# Reading a Nanobody Interface on Acyl Carrier Protein

## The starting design and how it sits

The target is the acyl carrier protein from Rhabditomorpha, possibly one domain of a longer chain. Proteins of this family carry growing acyl chains during fatty acid synthesis.

Target sequence: MVEDKLRRLTTFFTSKSFDEIDMGFSLENDINVDRGYFLEMMAGALTYHFGIETEASALEGFSTLQDIADYIASHQ

The binder is a nanobody, a single antibody domain that makes contact mainly through three loops, CDR1, CDR2 and CDR3. Both chains are numbered sequentially from their first residue.

Starting design: DVQLVESGGGSVQAGGSLRLSCAASGRTENIIAAAWFRQAPGKEREFVVAILLSTGVTSYADSVKGRFTISVDNAKDTVYLQMNSLKPEDTAVYYCAAIVYEPERDGLRTYWGLGTQVTVSS

Predicted structure:
């Protein structure tokens, strides 16, 4: 499931617990790491794991983890 | 199924350096990212650094930026943590972790090492 994968990647990159991370999880506040680095990590995962060529700049306008899931769904 | 074994921990004086190693075995080709976490006595486990293996992109906790460096052997089986300018507050058990794609269930799973002790004396 894309949602599960995104939550597990986010858990891994931020050290927040899996239970703290739902699809409404904010990418702008309280992410425990630099936002720019998080977006680069996530863009790499989208490119190499999901097969969706993604630059971190494409994610800069996103506010929540659900926005990333919607992006993946629209590019499948 | 991935197995992670840390080594290189030990005792040093403040200002010193240590290099931790994390040897990976098993289905290592499915590792997406590797990370180091640490846990000090009486504290929650905390994130130190992660690296995305496909790109080499890294993310460091603010408390270690400029002092710690993660790297990967090109053979892809070993992850390193170079720790410089060590402080007593860096004293902790350091854990290697990897997030792995498991194609049989189309899911991700995190595997952990058993940890290696780092002690920094003032």
């Amino acid at each position: 499931m894309v949602e599960d994968k995104l939550r597990r990647l986010t858990t891994f990159f931020t050290s927040k617990s899996f239970d703290e991370i739902d699809m409404g999880f904010s990418l702008e506040n309280d992410i425990n790491v630099d936002r720019g680095y998080f977006l680069e990590m996530m863009a790499g995962a989208l490119t190499y794991h999901f097969g969706i060529e993604t630059e971190a700049s494409a994610l800069e306008g996103f506010s929540t983890l659900q926005d990333i899931a919607d992006y993946i769904a629209s590019h499948q | 199924d991935v197995q992670l074994v840390e080594s290189g921990g030990g005792s040093v004086q403040a200002g010193g350096s240590l290099r931790l190693s994390c040897a990976a075995s098993g289905r290592t080709e499915n590792i997406i990212a590797a990370a180091w976490f640490r846990q000090a006595p009486g504290k929650e486990r905390e994130f130190v650094v992660a690296i995305l293996l496909s790109t080499g992109v890294t993310s460091y906790a603010d408390s270690v930026k400029g002092r710690f460096t993660i790297s990967v052997d090109n053979a892809k089986d070993t992850v390193y943590l170079q720790m410089n300018s060590l402080k007593p507050e860096d004293t902790a058990v350091y854990y290697c972790a990897a997030i792995v794609y498991e194609p049989e269930r189309d899911g991700l799973r995190t595997y952990w090492g058993l940890g290696t002790q780092v002690t920094v004396s003032s």

Every structure and every outcome here is computed, not measured: these are a model's expectations, and no experiment has yet checked them.

In the modelled complex, the nanobody covers a largely greasy patch with charged residues at its edge. The target's F12 and F13 sit near the middle. Around them the binder places A33 and A35 from CDR1, F47 from the framework, A50 from CDR2, and I99 and T110 from CDR3. To one side, the binder's L52 and V57 meet the target's M41, while S54 and T55 lie against its Y48. CDR3 covers the other side: L108 rests on the target's K5, R8 and L9, D106 forms a salt bridge with K5, and Y101 reaches H49, which I32 of CDR1 also touches.

Each variant below changes one or two residues of the incumbent, the best design so far. Try guessing each answer before reading on.

## The CDR2 rim and the far end of CDR3

In a hypothetical where the incumbent acquires S54E + G107I, which direction would binding move?

Result: Upward, most likely, and this variant becomes the new incumbent. In CDR2, E54 still lies against the target's Y48, as S54 did. In CDR3, residue 107 only grazes the target's K5 before and after. The binder's F37 and F47 now both reach F12, and F47 also gains F13, though I32 loses H49 and A33 loses F13. Greater contact with the two phenylalanines may account for the gain, but the mutations came together, so neither can claim it.

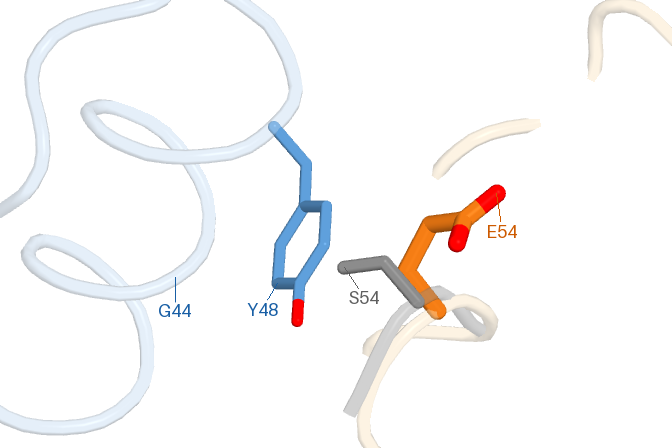
Close-up of S54E beside the target's G44 and Y48, with the old side chain in gray, the new one in orange and the target's residues in blue. Dashes in these pictures mark polar contacts in a single prediction; the discussion ignores those that don't recur across predictions.

Give a verdict on V57T + Y101D: tighter, looser, or same binding?

Result: Looser, by prediction, so the incumbent stays. In CDR2, V57 touches the target's E40, whereas T57 touches M41 instead. In CDR3, D101 still meets H49, as Y101 did, but with a much smaller side chain and no aromatic ring. That lost surface may be part of the cost, though this pair can't show which mutation matters.

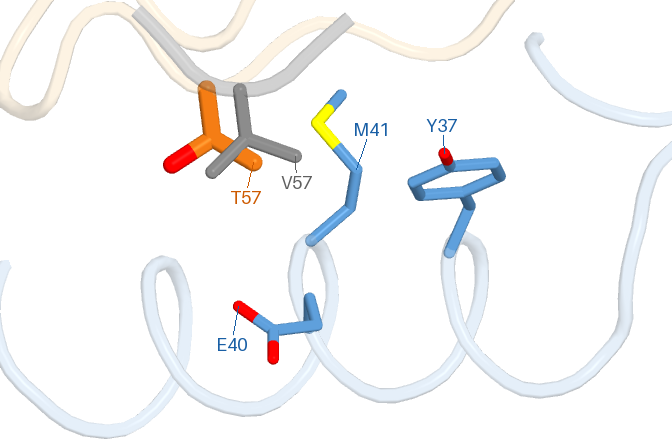
Close-up of V57T with the target's Y37, E40 and M41.

Assume T110D were introduced. Is binding to the target predicted to drop?

Result: Yes, it is predicted to drop, and the incumbent stays. Near the end of CDR3, T110 hydrogen-bonds to the target's R8, and D110 upgrades that link to a salt bridge. Yet the binder's F47 and A50 both lose F12, and S59 loses F13. The new charge pair apparently doesn't repay the greasy contacts given up around it.

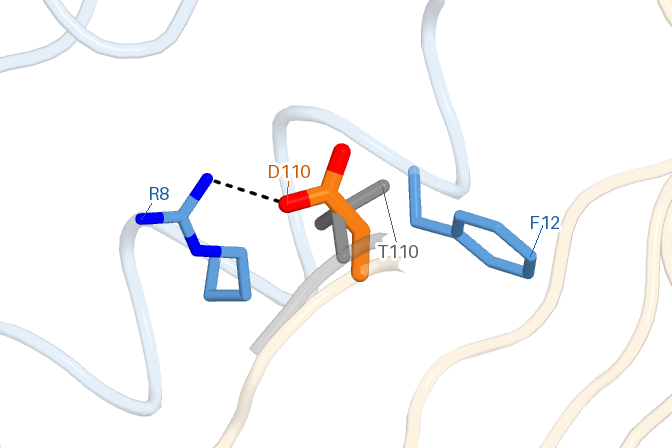
Close-up of T110D with the target's R8 and F12.

Is D106P + I107L harmful or helpful?

Result: Harmful, apparently, and by a large margin; the incumbent stays. D106 in CDR3 holds a salt bridge with the target's K5, while its neighbor I107 has only marginal contact with the same lysine. The model can't place this variant with confidence, so there are no new contacts to read. Proline has no charge to offer K5, which probably hurts, but the I107L mutation came along and its share is unknown.

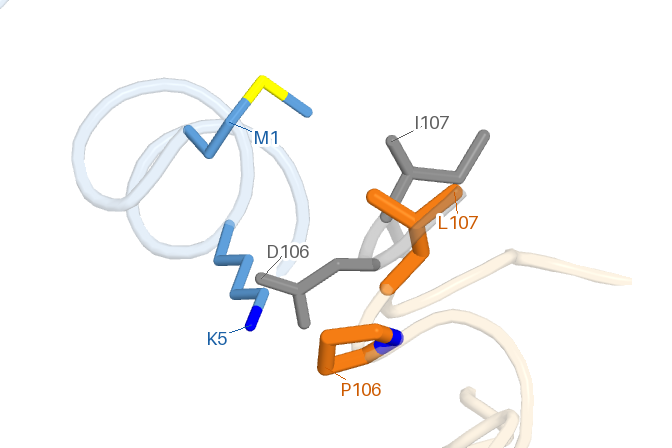
Close-up of D106P and I107L with the target's M1 and K5.

## From Y48 to the inner loops

What is the net effect on binding when the incumbent is altered to give the T55G variant?

Result: No net effect is predicted, and the incumbent stays. T55 in CDR2 lies against the target's Y48, and glycine, with no side chain to speak of, leaves only a trace of that contact. Elsewhere the binder's K65 picks up Y37. The threonine's contact with Y48 seems to contribute little.

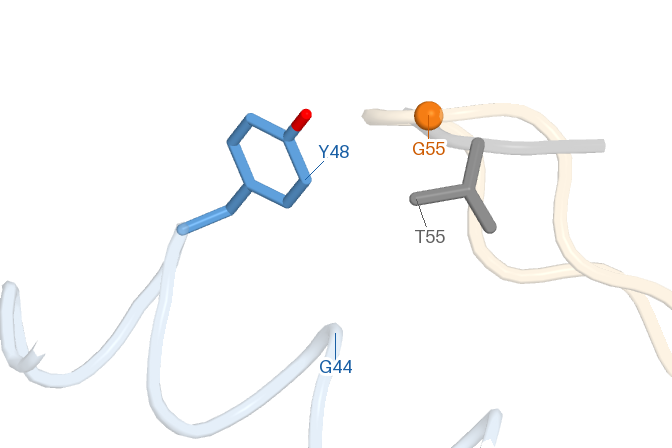
Close-up of T55G with the target's G44 and Y48.

Does I99M + I107K leave binding unchanged?

Result: No, binding is predicted to go down, so the incumbent stays. I99 in CDR3 touches the target's R8, L9 and F12; M99 keeps R8 and F12 but loses L9. K107 still only grazes K5, now with one positive charge facing another, which may be unfavorable. Other contacts shift both ways: F47 and A50 lose F12, while S59 trades F13 for M41. The two mutations can't be separated here.

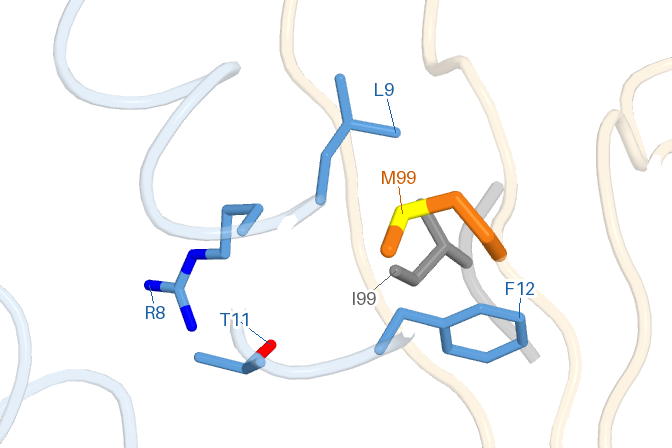
Close-up of I99M with the target's R8, L9, T11 and F12.

In a hypothetical where the incumbent acquires A35V + L108W, which direction would binding move?

Result: Probably nowhere; it is expected to stay flat, and the incumbent stays. The nanobody settles into a different pose, so contacts can't be matched one for one. A35 of CDR1 sat against the target's F12, while V35 meets Y37. L108 of CDR3 covered K5, R8, L9 and H49, while W108 lies against L9, F12, F13 and A45. The large aromatic ring finds greasy partners, but only in this shifted arrangement.

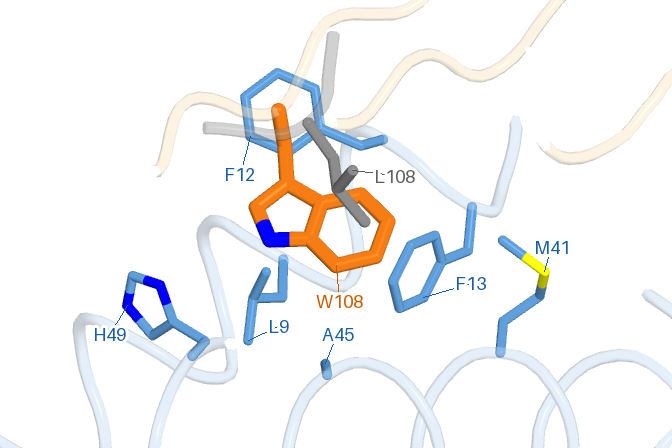
Close-up of L108W, with the old binder laid onto the new pose, showing the target's L9, F12, F13, M41, A45 and H49.

Give a verdict on A34I: tighter, looser, or same binding?

Result: Looser, by prediction, and the incumbent stays. Residue 34 in CDR1 has only a slight brush with the target's F12, whether alanine or isoleucine. The changes lie around it: I32 regains H49 and T110 gains F12, while F47 and A50 lose F12 and T55 loses Y48. With gains and losses this mixed, the contacts don't settle why the variant does worse.

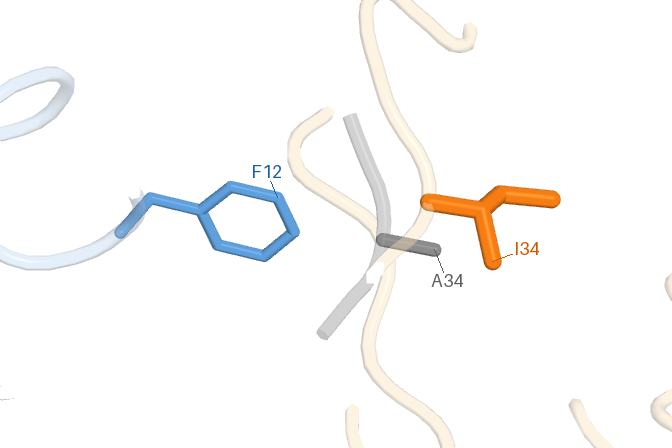
Close-up of A34I with the target's F12.

## The phenylalanine patch

Assume I99S were introduced. Is binding to the target predicted to drop?

Result: Yes, it is predicted to drop, and steeply; the incumbent stays. I99 of CDR3 spans the target's R8, L9 and F12, but S99 reaches only F12. The binder's A50 gains F13 while S59 loses it. Serine is smaller and polar, so it likely fills this greasy spot poorly. As a lone mutation, this one owns its outcome.

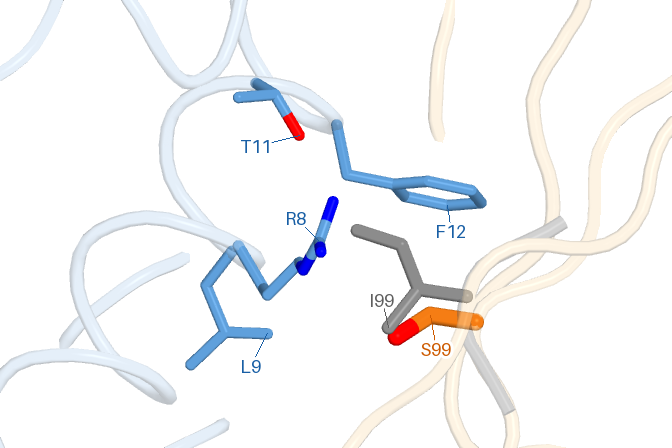
Close-up of I99S with the target's R8, L9, T11 and F12.

Is A33R harmful or helpful?

Result: Harmful, apparently, and severely so; the incumbent stays. A33 of CDR1 rests against the target's F12. With arginine there, the model no longer settles on a trustworthy placement. A long, charged side chain is probably a poor match for a spot facing an aromatic, nonpolar residue.

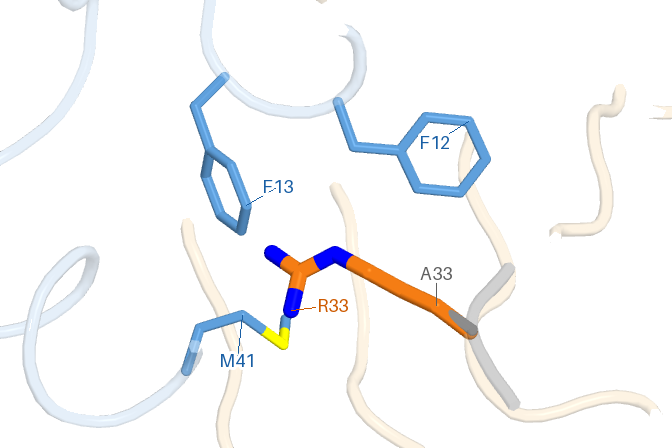
Close-up of A33R, with the variant laid onto the earlier design's pose, showing the target's F12, F13 and M41.

What is the net effect on binding when the incumbent is altered to give the A33W + I107D variant?

Result: A large net loss in binding is predicted, so the incumbent stays. Again A33's contact with the target's F12 gives way to a complex the model can't place reliably. Aspartate at 107 would bring a charge opposite to that of nearby K5, but any benefit doesn't show. Tryptophan is nonpolar yet very bulky, and may simply be too big for position 33; the pairing leaves that unproven.

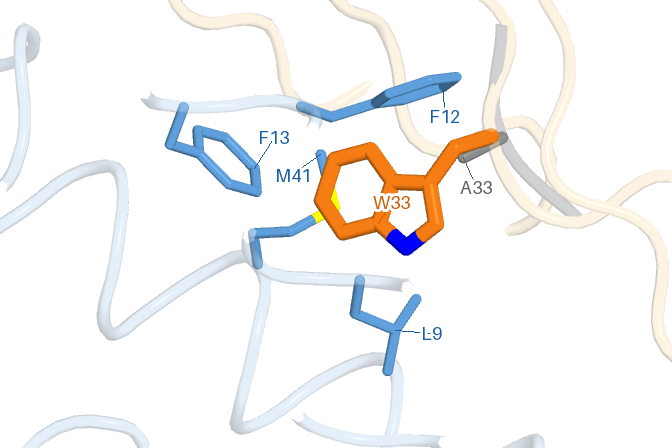
Close-up of A33W, with the variant laid onto the earlier design's pose, showing the target's L9, F12, F13 and M41.

Does A33I leave binding unchanged?

Result: No, binding is predicted to go up, and this variant becomes the new incumbent. I33 touches both F12 and F13 of the target, where A33 touched only F12. Around it, I32 regains H49, A50 trades F12 for F13, and T110 adds F12, while F47 loses F12 and S59 loses F13. A mid-sized, nonpolar side chain probably suits the two phenylalanines better than alanine's small one.

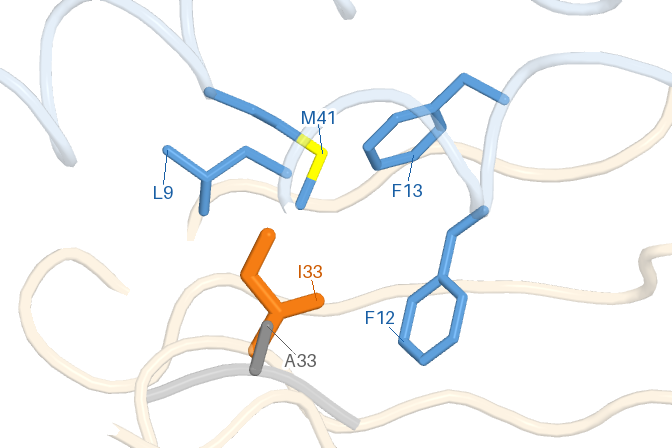
Close-up of A33I with the target's L9, F12, F13 and M41.

## The flanks of CDR2 and CDR3

In a hypothetical where the incumbent acquires V57T + R109K, which direction would binding move?

Result: Probably nowhere; it is expected to stay flat, and the incumbent stays. T57 keeps V57's contact with the target's E40 and adds M41. K109 has the same faint contact with R8 as R109 did, and the same positive charge. Both swaps are mild, which fits the flat outcome. V57T also appeared in the weaker variant with Y101D, so suspicion there leans toward Y101D, without proof.

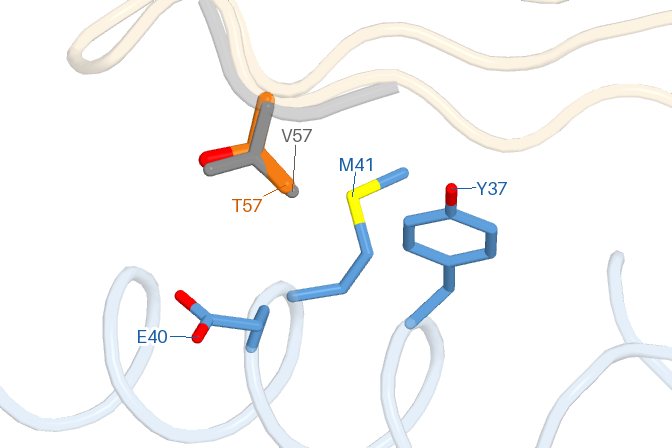
Close-up of V57T with the target's Y37, E40 and M41.

Give a verdict on L108I + T110P: tighter, looser, or same binding?

Result: Much looser, by prediction, and the incumbent stays. L108 covers the target's K5, R8, L9 and H49, while T110 hydrogen-bonds to R8 and touches F12. The variant has no dependable placement, so what replaces these contacts is unknown. Proline's side chain can't form threonine's hydrogen bond, a likely part of the loss, but L108I may contribute too.

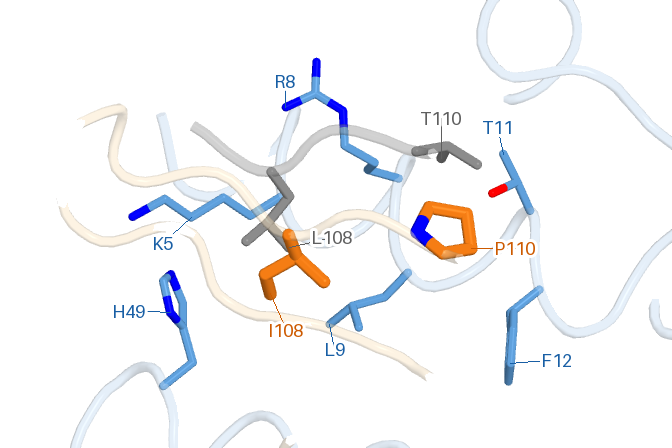
Close-up of L108I and T110P with the target's K5, R8, L9, T11, F12 and H49.

Assume S59N + L108W were introduced. Is binding to the target predicted to drop?

Result: Yes, a large drop is predicted, and the incumbent stays. S59 in CDR2 only skims the target's F13, V33, Y37 and M41, whereas N59 sits firmly against V33 and Y37. W108 keeps K5, L9 and H49 but loses R8, and T110 loses its hydrogen bond to R8 as well. Tryptophan's bulk may disturb this corner, though S59N shares the blame.

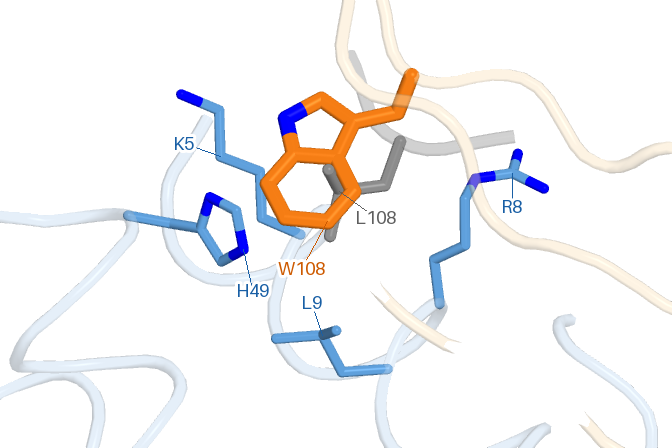
Close-up of L108W with the target's K5, R8, L9 and H49.

Is I32N + I99L harmful or helpful?

Result: Harmful, apparently, and strongly; the incumbent stays. N32 of CDR1 keeps I32's contact with the target's H49 and adds a hydrogen bond, and L99 touches the same R8, L9 and F12 as I99. The losses are elsewhere: A50 drops F13, T55 drops Y48, and T110 drops its hydrogen bond to R8. These hardly seem enough to explain so large a fall, and the pair can't be split.

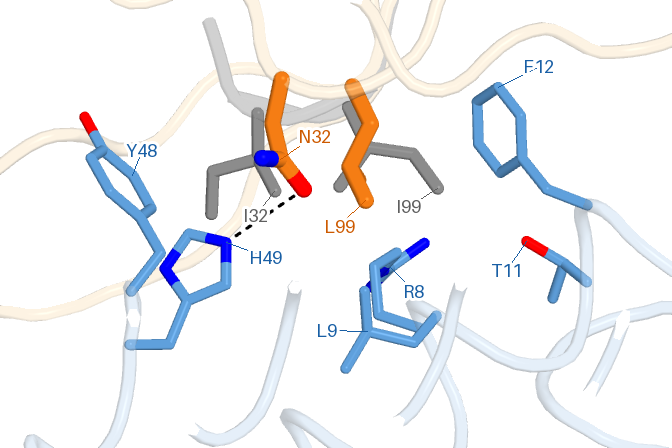
Close-up of I99L and I32N with the target's R8, L9, T11, F12, Y48 and H49.

## Returning to positions 33, 99 and 55

What is the net effect on binding when the incumbent is altered to give the I33M + S59R variant?

Result: A net loss in binding is predicted, and the incumbent stays. M33 keeps the target's F12 and F13 and even adds M41. R59 sits against V33 and Y37, which S59 only skimmed. The one listed loss is F47's contact with F13. On contacts alone the variant looks no poorer, so the reason stays open.

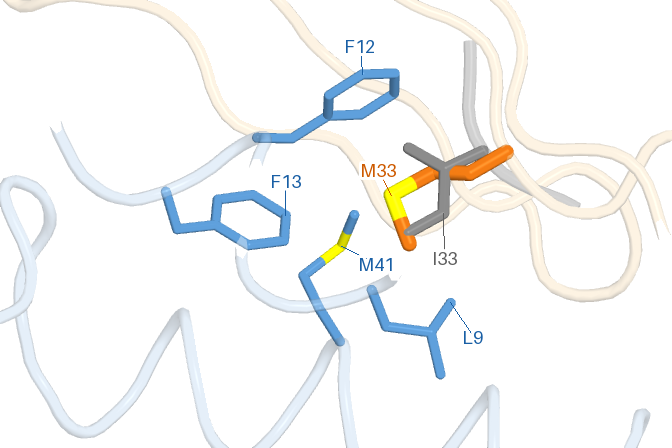
Close-up of I33M with the target's L9, F12, F13 and M41.

Does I99F leave binding unchanged?

Result: No, binding is predicted to go down, and a long way; the incumbent stays. I99's contacts with the target's R8, L9 and F12 give way to a complex the model can't place confidently. Phenylalanine is as greasy as the site seems to like, so its larger, flat ring is the likelier problem.

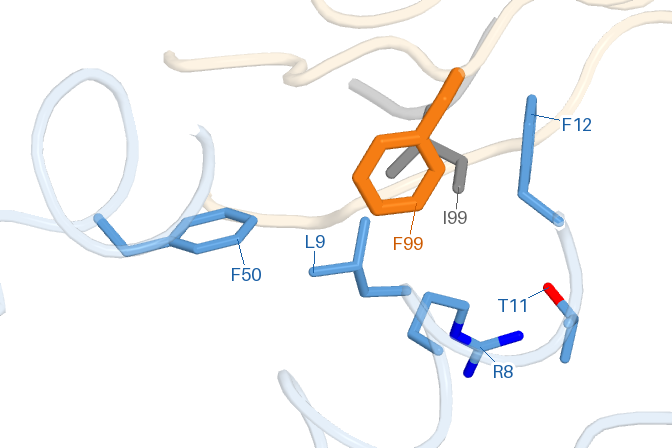
Close-up of I99F with the target's R8, L9, T11, F12 and F50.

In a hypothetical where the incumbent acquires T55I, which direction would binding move?

Result: Probably nowhere; it is expected to stay flat, and the incumbent stays. I55 touches the target's Y48 just as T55 did. Added nonpolar bulk brings no predicted benefit here, just as removing the side chain brought no predicted cost.

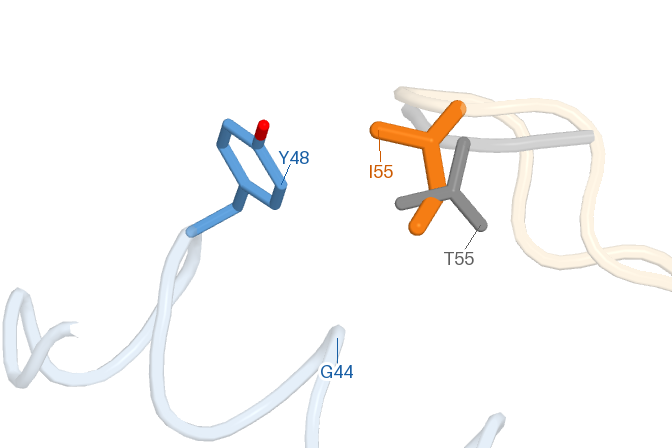
Close-up of T55I with the target's G44 and Y48.

## What this target wants from a binder

The overall best is therefore the starting design plus S54E, G107I and A33I, and it is predicted to bind far better than the start.

Final design: DVQLVESGGGSVQAGGSLRLSCAASGRTENIIIAAWFRQAPGKEREFVVAILLETGVTSYADSVKGRFTISVDNAKDTVYLQMNSLKPEDTAVYYCAAIVYEPERDILRTYWGLGTQVTVSS

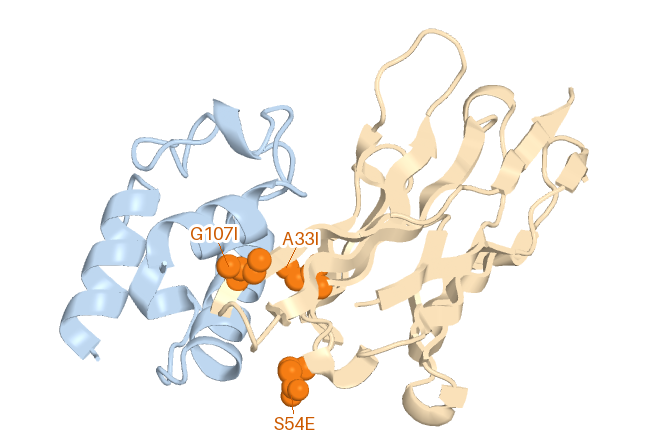
The whole final complex, with the target in pale blue, the binder in pale orange, and the side chains that differ from the start as orange spheres.

The predictions favor a nonpolar center built around the target's F12 and F13. At position 33, isoleucine is the best choice tried: alanine is weaker, arginine fails badly, and tryptophan and methionine fare worse in variants that each carried a second mutation. Position 99 is the most exacting. Isoleucine beats serine and phenylalanine, each tested alone, so the site seems to want a nonpolar side chain of the right size and shape. Methionine and leucine also did worse there, but only in company.

Along CDR3, the predictions favor keeping D106 opposite the target's K5, L108 over K5, R8, L9 and H49, and T110 beside R8 and F12. Only T110D was tested alone, and it shows that a stronger charge pair with R8 need not help. Proline at 106 or 110 appears only in variants with large predicted losses, each with a partner mutation. Tryptophan at 108 came out level once, in a shifted pose, and far worse once, always paired. Y101 and I32, both on H49, look worth keeping, on similarly paired evidence.

Glutamate at 54, near Y48, and isoleucine at 107, near K5, arrived together, so their separate worth is unknown. Lysine, leucine and aspartate at 107 all sat in weaker variants, again with partners.

Some positions look forgiving. T55 accepts glycine or isoleucine with no predicted change, and V57 probably accepts threonine. A34 is less so: it hardly meets the target, yet isoleucine there is predicted to cost binding. What to avoid, then, is charge or excess bulk facing the phenylalanines, a small polar residue at 99, and the assumption that more contacts always mean tighter predicted binding.